Minibinder design against a FimD/PapC C-terminal domain

The binder covered a surface of beta strands and neighboring loops, with exposed hydrophobic side chains among polar and charged ones, on a FimD/PapC C-terminal domain-containing protein from Enterobacterales. Every structure and binding outcome described here was predicted by computation, and none was measured.

Target sequence: MELTSTTVIPTKGAIVLADFKARKGARVLVNLSYNGKPLPFGSQVEISQDGQVISSGIVANDGEVFLNGVPASSQLQAKWGNSATEQCQATLNADLSLEKIQFLQLDCR

Starting binder, 63 residues: MLFKSFKQRYTISEEDKEILIEHYREKAKESKDKNYSVEFEYEFDKENGEYNLYLFFYKKKSQ

Predicted structure:
């Protein structure tokens, strides 16, 4: 839970979260574009690794979304409607050696 | 009416909290939108010695 923002979180009795240090990830502010335009406000963003959602966020202004717990490489999916043309995907790469928020721009297809 | 409100918890350092909050405040001021706002709250997490930052996104019903 600690690094993830949405996944099922074990209660304190199920997992000793005190040893959770290997799941820290990068903190990124990502500007997402689709067909050259920023994603709409309210777009739902999920990042996954090995088919498991590990972090999520909601796009704010200018296609920008804050994501925490980002691994070096993950798949990003964004959705802002129910049609096939109201979603997109991207590969999200982050630098785990950085200790500050990273600013990234991604073309989401 | 607001578009959607949700609470998302992020455990971050004090420095990153300040940077992120300042960033969002600046973006909100520049927008002066009308139908967009973001709010944030934070609390100190004693177990981690860091802050939990909560983001709340609001937008009027515009679809």
């Amino acid at each position: 839970m600690e690094l993830t923002s949405t996944t099922v979180i074990p209660t304190k009795g199920a997992i000793v979260l005190a040893d959770f240090k290997a799941r820290k990830g990068a903190r990124v502010l990502v500007n997402l574009s689709y067909n050259g335009k920023p994603l709409p406000f309210g777009s739902q963003v999920e990042i996954s690794q090995d088919g498991q959602v590990i972090s999520s966020g909601i796009v704010a202004n200018d296609g920008e979304v804050f994501l925490n717990g980002v691994p070096a490489s993950s798949q990003l999916q964004a959705k802002w409607g129910n049609s096939a043309t109201e979603q997109c995907q991207a590969t999200l790469n982050a630098d785990l050696s950085l200790e500050k928020i990273q600013f990234l721009q991604l073309d989401c297809r | 009416m607001l578009f959607k409100s949700f609470k998302q918890r992020y455990t971050i350092s004090e420095e990153d909290k300040e940077i992120l909050i300042e960033h969002y405040r600046e973006k909100a001021k520049e927008s002066k939108d009308k139908n967009y706002s973001v709010e944030f709250e934070y609390e100190f997490d004693k177990e981690n010695g860091e802050y939990n930052l909560y983001l709340f996104f609001y937008k009027k019903k515009s679809q």

The binder presented a helix and three strands. From the helix, L20 lay against target L29, F66 and I101, H23 met target L29 and E64, and D16 and K27 formed salt bridges with target R27 and D62, respectively. The first strand ran past target S56, I58 and F66, while the other two gathered around target F41. Each variant was compared with the baseline, the best design up to that point. All replacements were in the binder.

Variant 1. I19F improved the modelled interface. Isoleucine at this helix position had only grazed target I101, whereas phenylalanine packed against both I101 and F103, probably because its longer, flat side chain could reach across that hydrophobic patch. Elsewhere, binder K4 gained contact with target F41, and binder Q8 lost its hydrogen bond to the target S56 backbone. This became the baseline.

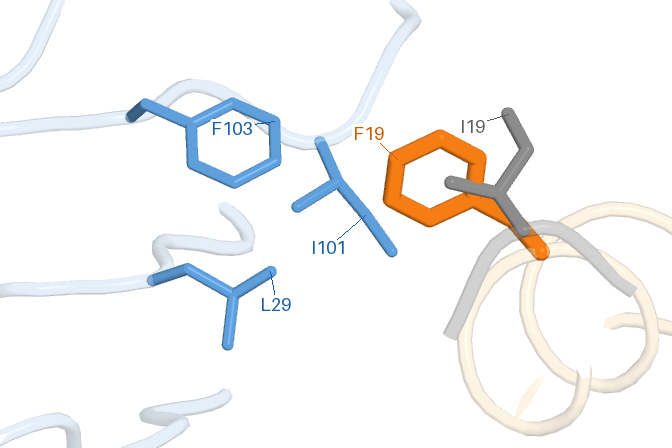
I19F beside target L29, I101 and F103, with the old side chain gray, the new one orange and target residues blue. The close-ups each come from a single predicted structure, whose polar contacts are dashed; the text counts only contacts that most of the models share.

Variant 2. L20Q gave a far poorer predicted binder, for which no reliable binding pose emerged. The helix leucine had nestled among target L29, F66 and I101. A polar amide would find few hydrogen-bond partners among those side chains, which plausibly explains the loss. Leucine was retained.

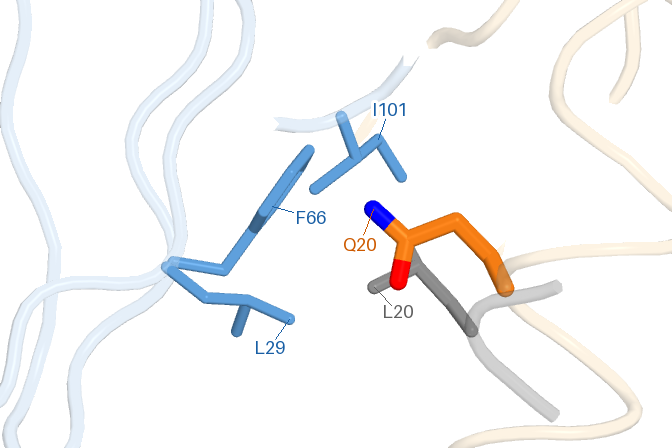
L20Q overlaid on the baseline pose, with target L29, F66 and I101.

Variant 3. F6N+Q8F+F19L+K59L sharply reduced predicted binding. On the first strand, N6 only brushed target I58, where phenylalanine had spanned F41, G42 and I58 through A60. Binder F8 lay along target S56 to I58 but lacked glutamine's hydrogen bond to the I58 backbone. Binder L19 scarcely reached target I101 and F103, and L59 gave up lysine's hydrogen bond to target N61 and most of its contact with F41. The pose shifted. Losing aromatic packing at binder positions 6 and 19 was a likely contributor, though neither loss was isolated, and the set was dropped.

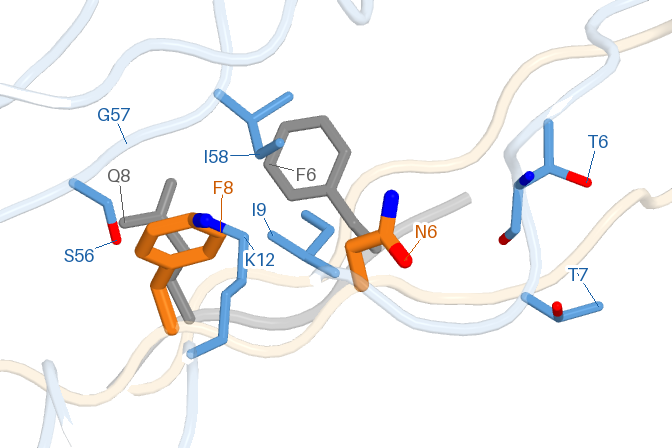
F6N and Q8F near target S56, G57 and I58, with the old binder overlaid on the new pose.

Variant 4. The predicted effect of F6Y+R9K+T11N+Y36E was positive. On the first strand, Y6 kept a narrower footprint on target G42 and I58, position 9 still had no lasting target contact, and N11 preserved the backbone hydrogen bond to target N68. On the second strand, E36 kept tyrosine's contact with target F41 but not with N61. Meanwhile binder K27 gained a hydrogen bond to the target N61 backbone, V38 settled against target F41, and K4 left it. No single replacement could be credited, and all four entered the baseline.

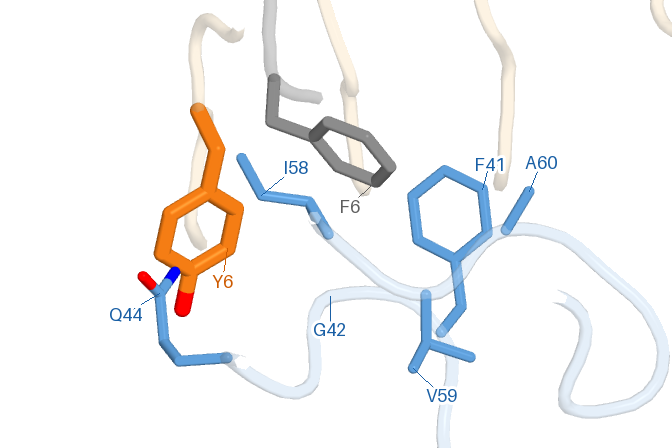
F6Y with target F41, G42, Q44, I58, V59 and A60.

Variant 5. S37M left predicted binding essentially unchanged. Both serine and methionine at this second-strand position made only glancing contact with target F41, so the extra hydrophobic bulk apparently found nothing to cover. The baseline kept serine.

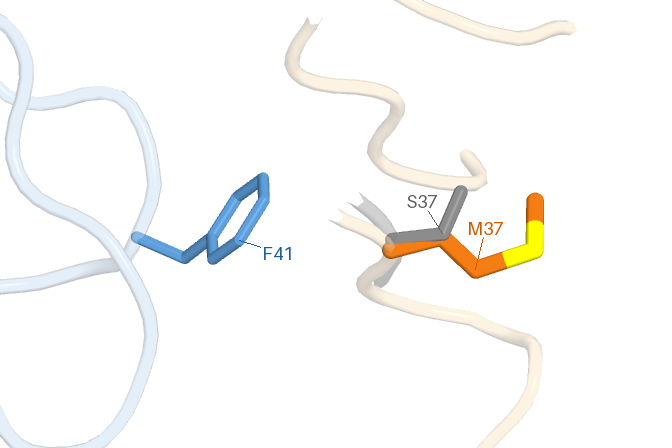
S37M beside target F41.

Variant 6. With Y10R, the modelled interface deteriorated. The first-strand tyrosine had packed against target F66 and N68 and hydrogen-bonded to the F66 backbone. Arginine kept both interactions with F66 and added a bond to the target S56 backbone, but lost N68, while binder Y6 slipped off target G42. A broad ring seemed to suit this site better than a flexible, charged chain, even one making an extra hydrogen bond. Tyrosine stayed.

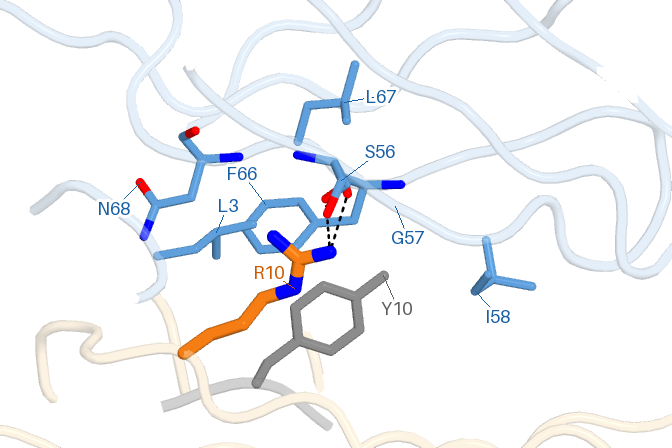
Y10R among target S56, I58, F66 and N68.

Variant 7. Q8W was computed to be about neutral. On the first strand, tryptophan kept the hydrogen bond to the target S56 backbone and traded glutamine's other bond to S56 for packing along S56, G57 and I58. Binder K27 gained a salt bridge to target E64, but Y6 lost target G42 and L20 lost target L29. Gains and losses may have cancelled, and the replacement was not adopted.

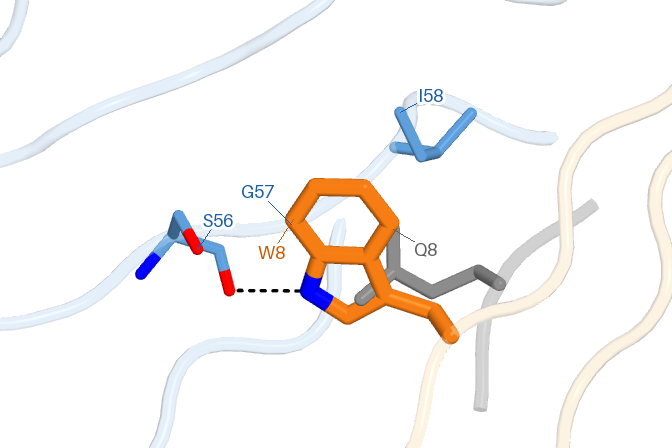
Q8W alongside target S56, G57 and I58.

Variant 8. K59E produced a better predicted binder. Lysine and glutamate on the third strand both packed against target F41, presumably through their methylene groups, and binder Q8 lost its hydrogen bond to the target S56 backbone. These contacts did not explain the gain. Reversing the charge may have eased repulsion within the binder's lysine-rich end, but that was conjecture. The baseline now included E59.

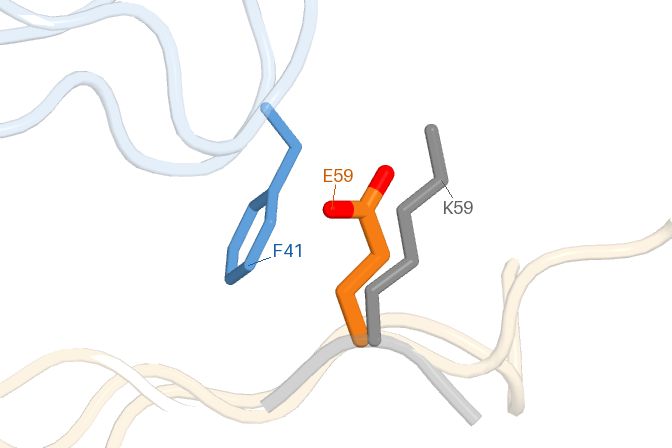
K59E next to target F41.

Variant 9. I12N+E36R+V38W+E50T was computed to be strongly unfavorable, and the binder could not be placed with confidence. In the baseline, I12 had lightly touched target F66 and N68, E36 had rested on target F41, V38 had fitted against target F41 and A60, and third-strand E50 had paired with target K24. Crowding by tryptophan and removal of the salt bridge were both plausible causes, but could not be separated from the other changes. None was kept.

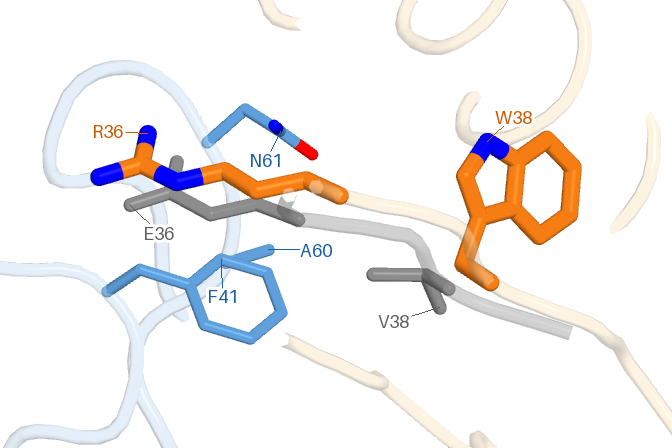
V38W and E36R overlaid on the baseline pose, with target F41, A60 and N61.

Variant 10. Predicted binding fell steeply with K7A+Y10I+K27M+S37D. Binder I10 still touched target F66 but lost tyrosine's hydrogen bond and its packing on N68. M27 stayed against target N61 and E64, yet could form neither lysine's salt bridge to D62 nor its bond to the N61 backbone. D37 remained marginal to target F41. The pose shifted: position 7, formerly just grazing target I58, now met target A14 and made backbone bonds to I15 and L17, while binder E50 parted from target K24. The new contacts evidently did not compensate, and the baseline stood.

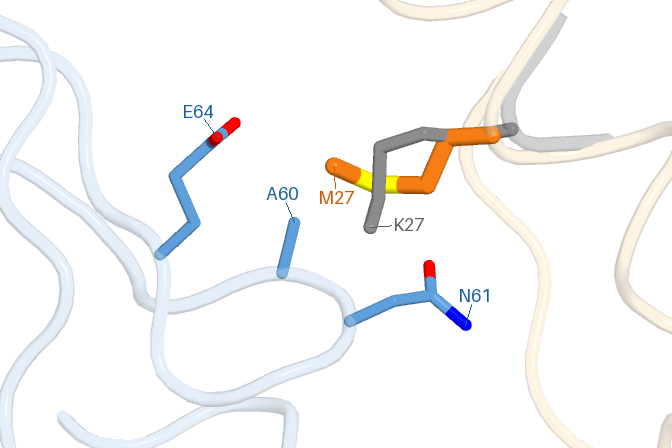
K27M near target A60, N61 and E64, with the old binder overlaid on the new pose.

Variant 11. I12V had a negative predicted effect. Either side chain at this first-strand position only skimmed target F66 and N68. However, binder Y10 lost its packing on target N68 and V38 lost target A60, although Q8 gained hydrogen bonds to target S56. Isoleucine's extra carbon may have helped position the binder's own interface residues, so that its role was indirect. It was retained.

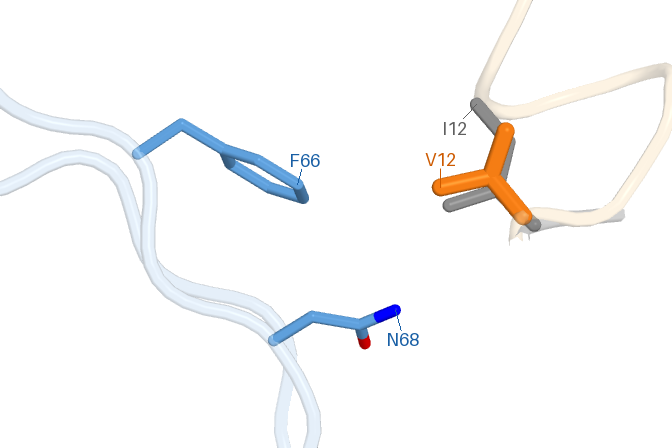
I12V near target F66 and N68.

Variant 12. Y58I made no appreciable difference to predicted binding. This third-strand position hardly met target F41 with either residue, suggesting that the ring contributed little to the interface. Binder Q8 again picked up hydrogen bonds to target S56, without evident benefit. The baseline was left as it was.

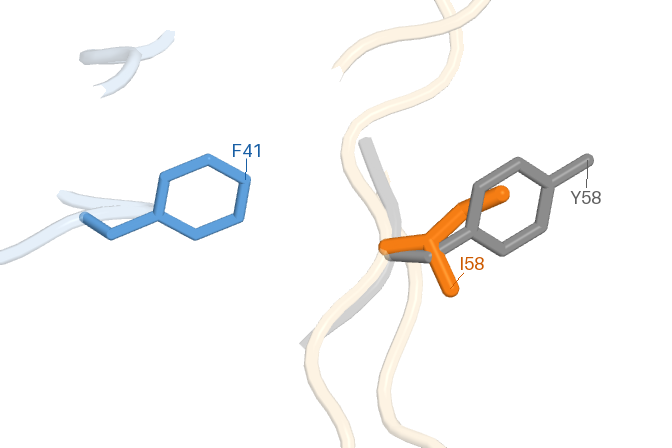
Y58I with target F41.

Variant 13. K7P was a poorer predicted binder. Proline, like lysine, had minimal contact with target I58, but the neighboring binder Y6 lost its packing on target G42. Proline lacks an amide hydrogen and restricts the backbone, so it may have distorted the first strand. Lysine stayed.

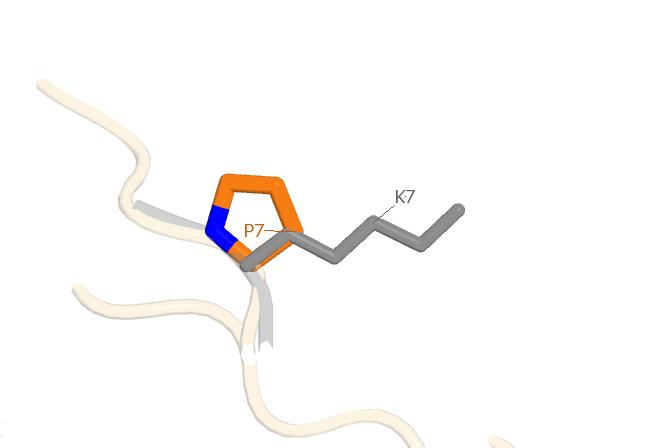
K7P, with no target residue close enough to be drawn.

Variant 14. I12A+D16F+L20M+E50L made the modelled interface deteriorate severely, leaving no dependable pose. The set removed the acids that had paired binder D16 with target R27 and binder E50 with target K24. It also shortened I12 and put a more flexible chain where L20 had fitted among target L29, F66 and I101. Any of these could have mattered, and all were discarded.

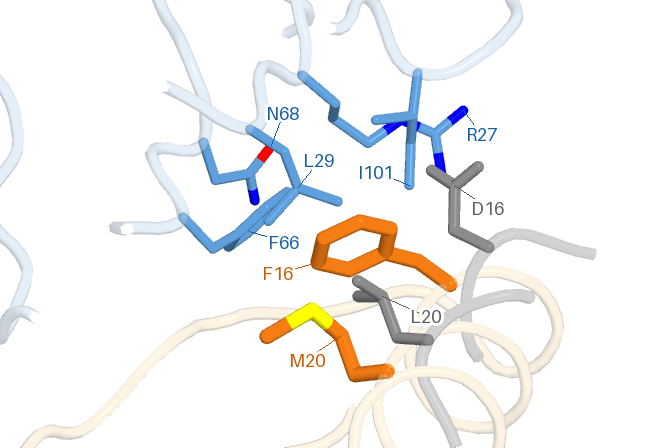
D16F and L20M with target R27, L29, F66, N68 and I101.

Variant 15. The predicted effect of L20I+E36D+F57W+E59Y was strongly negative. Binder I20 and D36 kept their predecessors' target partners. On the third strand, W57 still covered target F41 and I58 but exchanged packing on V59 and A60 for a hydrogen bond to the V59 backbone. Y59 added a bond to the target F41 backbone and contact with G42. Binder V38 lost target A60, and K27 lost its bond to target N61. The larger rings may have disturbed a close fit, though the contacts only partly accounted for so large a decline. The set was rejected.

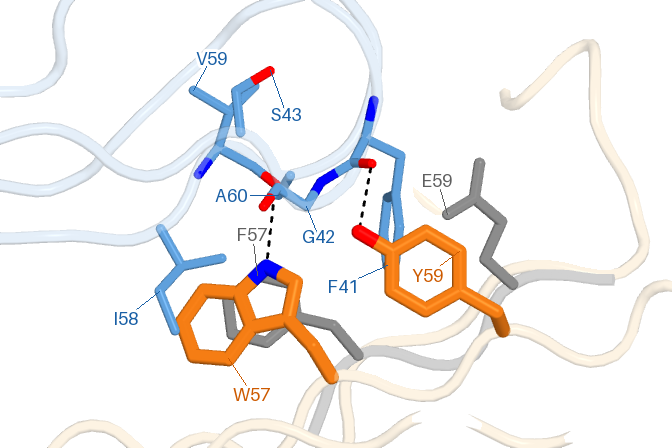
F57W and E59Y around target F41, G42, I58, V59 and A60.

Variant 16. D16M+E36M+E50W+F57S greatly reduced predicted binding and yielded no credible pose. Serine could not replace the binder F57 ring that had covered target F41, I58, V59 and A60. The acids facing target R27 and K24 were again removed, and the E36 side chain beside target F41 was exchanged. Lost packing and lost charge pairing probably combined, in unknown proportions, and nothing was carried forward.

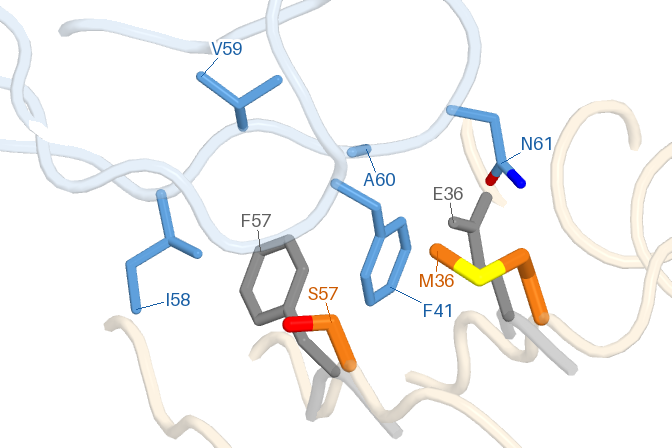
F57S and E36M overlaid on the baseline pose, with target F41, I58, V59, A60 and N61.

The best design was variant 8, carrying F6Y+R9K+T11N+I19F+Y36E+K59E. It was a far better predicted binder than the starting design, and its interface was modelled with confidence.

Final binder: MLFKSYKQKYNISEEDKEFLIEHYREKAKESKDKNESVEFEYEFDKENGEYNLYLFFYEKKSQ

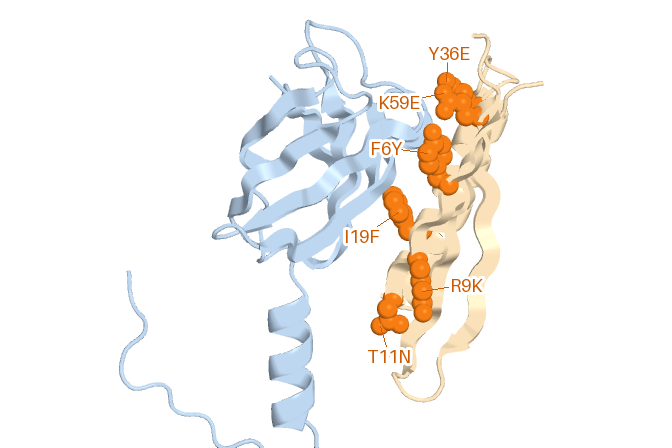
The final complex, with the target pale blue, the binder pale orange and the side chains that differ from the start as orange spheres.

For this target, the predictions favored hydrophobic coverage of L29, F66, I101 and F103 by the binder's helix, with phenylalanine at position 19 and leucine at 20. They also favored binder Y10 against target F66 and N68, supported by I12, and glutamate over lysine at binder position 59. Each of these preferences rested on a single replacement.

Evidence for the remaining positions came from contacts and combined replacements. It favored a ring at binder position 6 over target G42 and I58, with phenylalanine at 57 and compact valine at 38 against target F41 and A60. Around these, the preferred models paired acidic binder D16 and E50 with target R27 and K24, and basic binder K27 with target D62. Binder H23, never varied, hydrogen-bonded to target E64.

The predictions argued against glutamine at binder position 20, arginine at 10, a smaller residue at 12 and proline at 7, and more tentatively against removing the salt bridges or enlarging residues 38 and 57. The single replacements at binder positions 8, 37 and 58 offered no predicted gain, and added hydrogen bonds were no reliable sign of improvement when packing was lost elsewhere.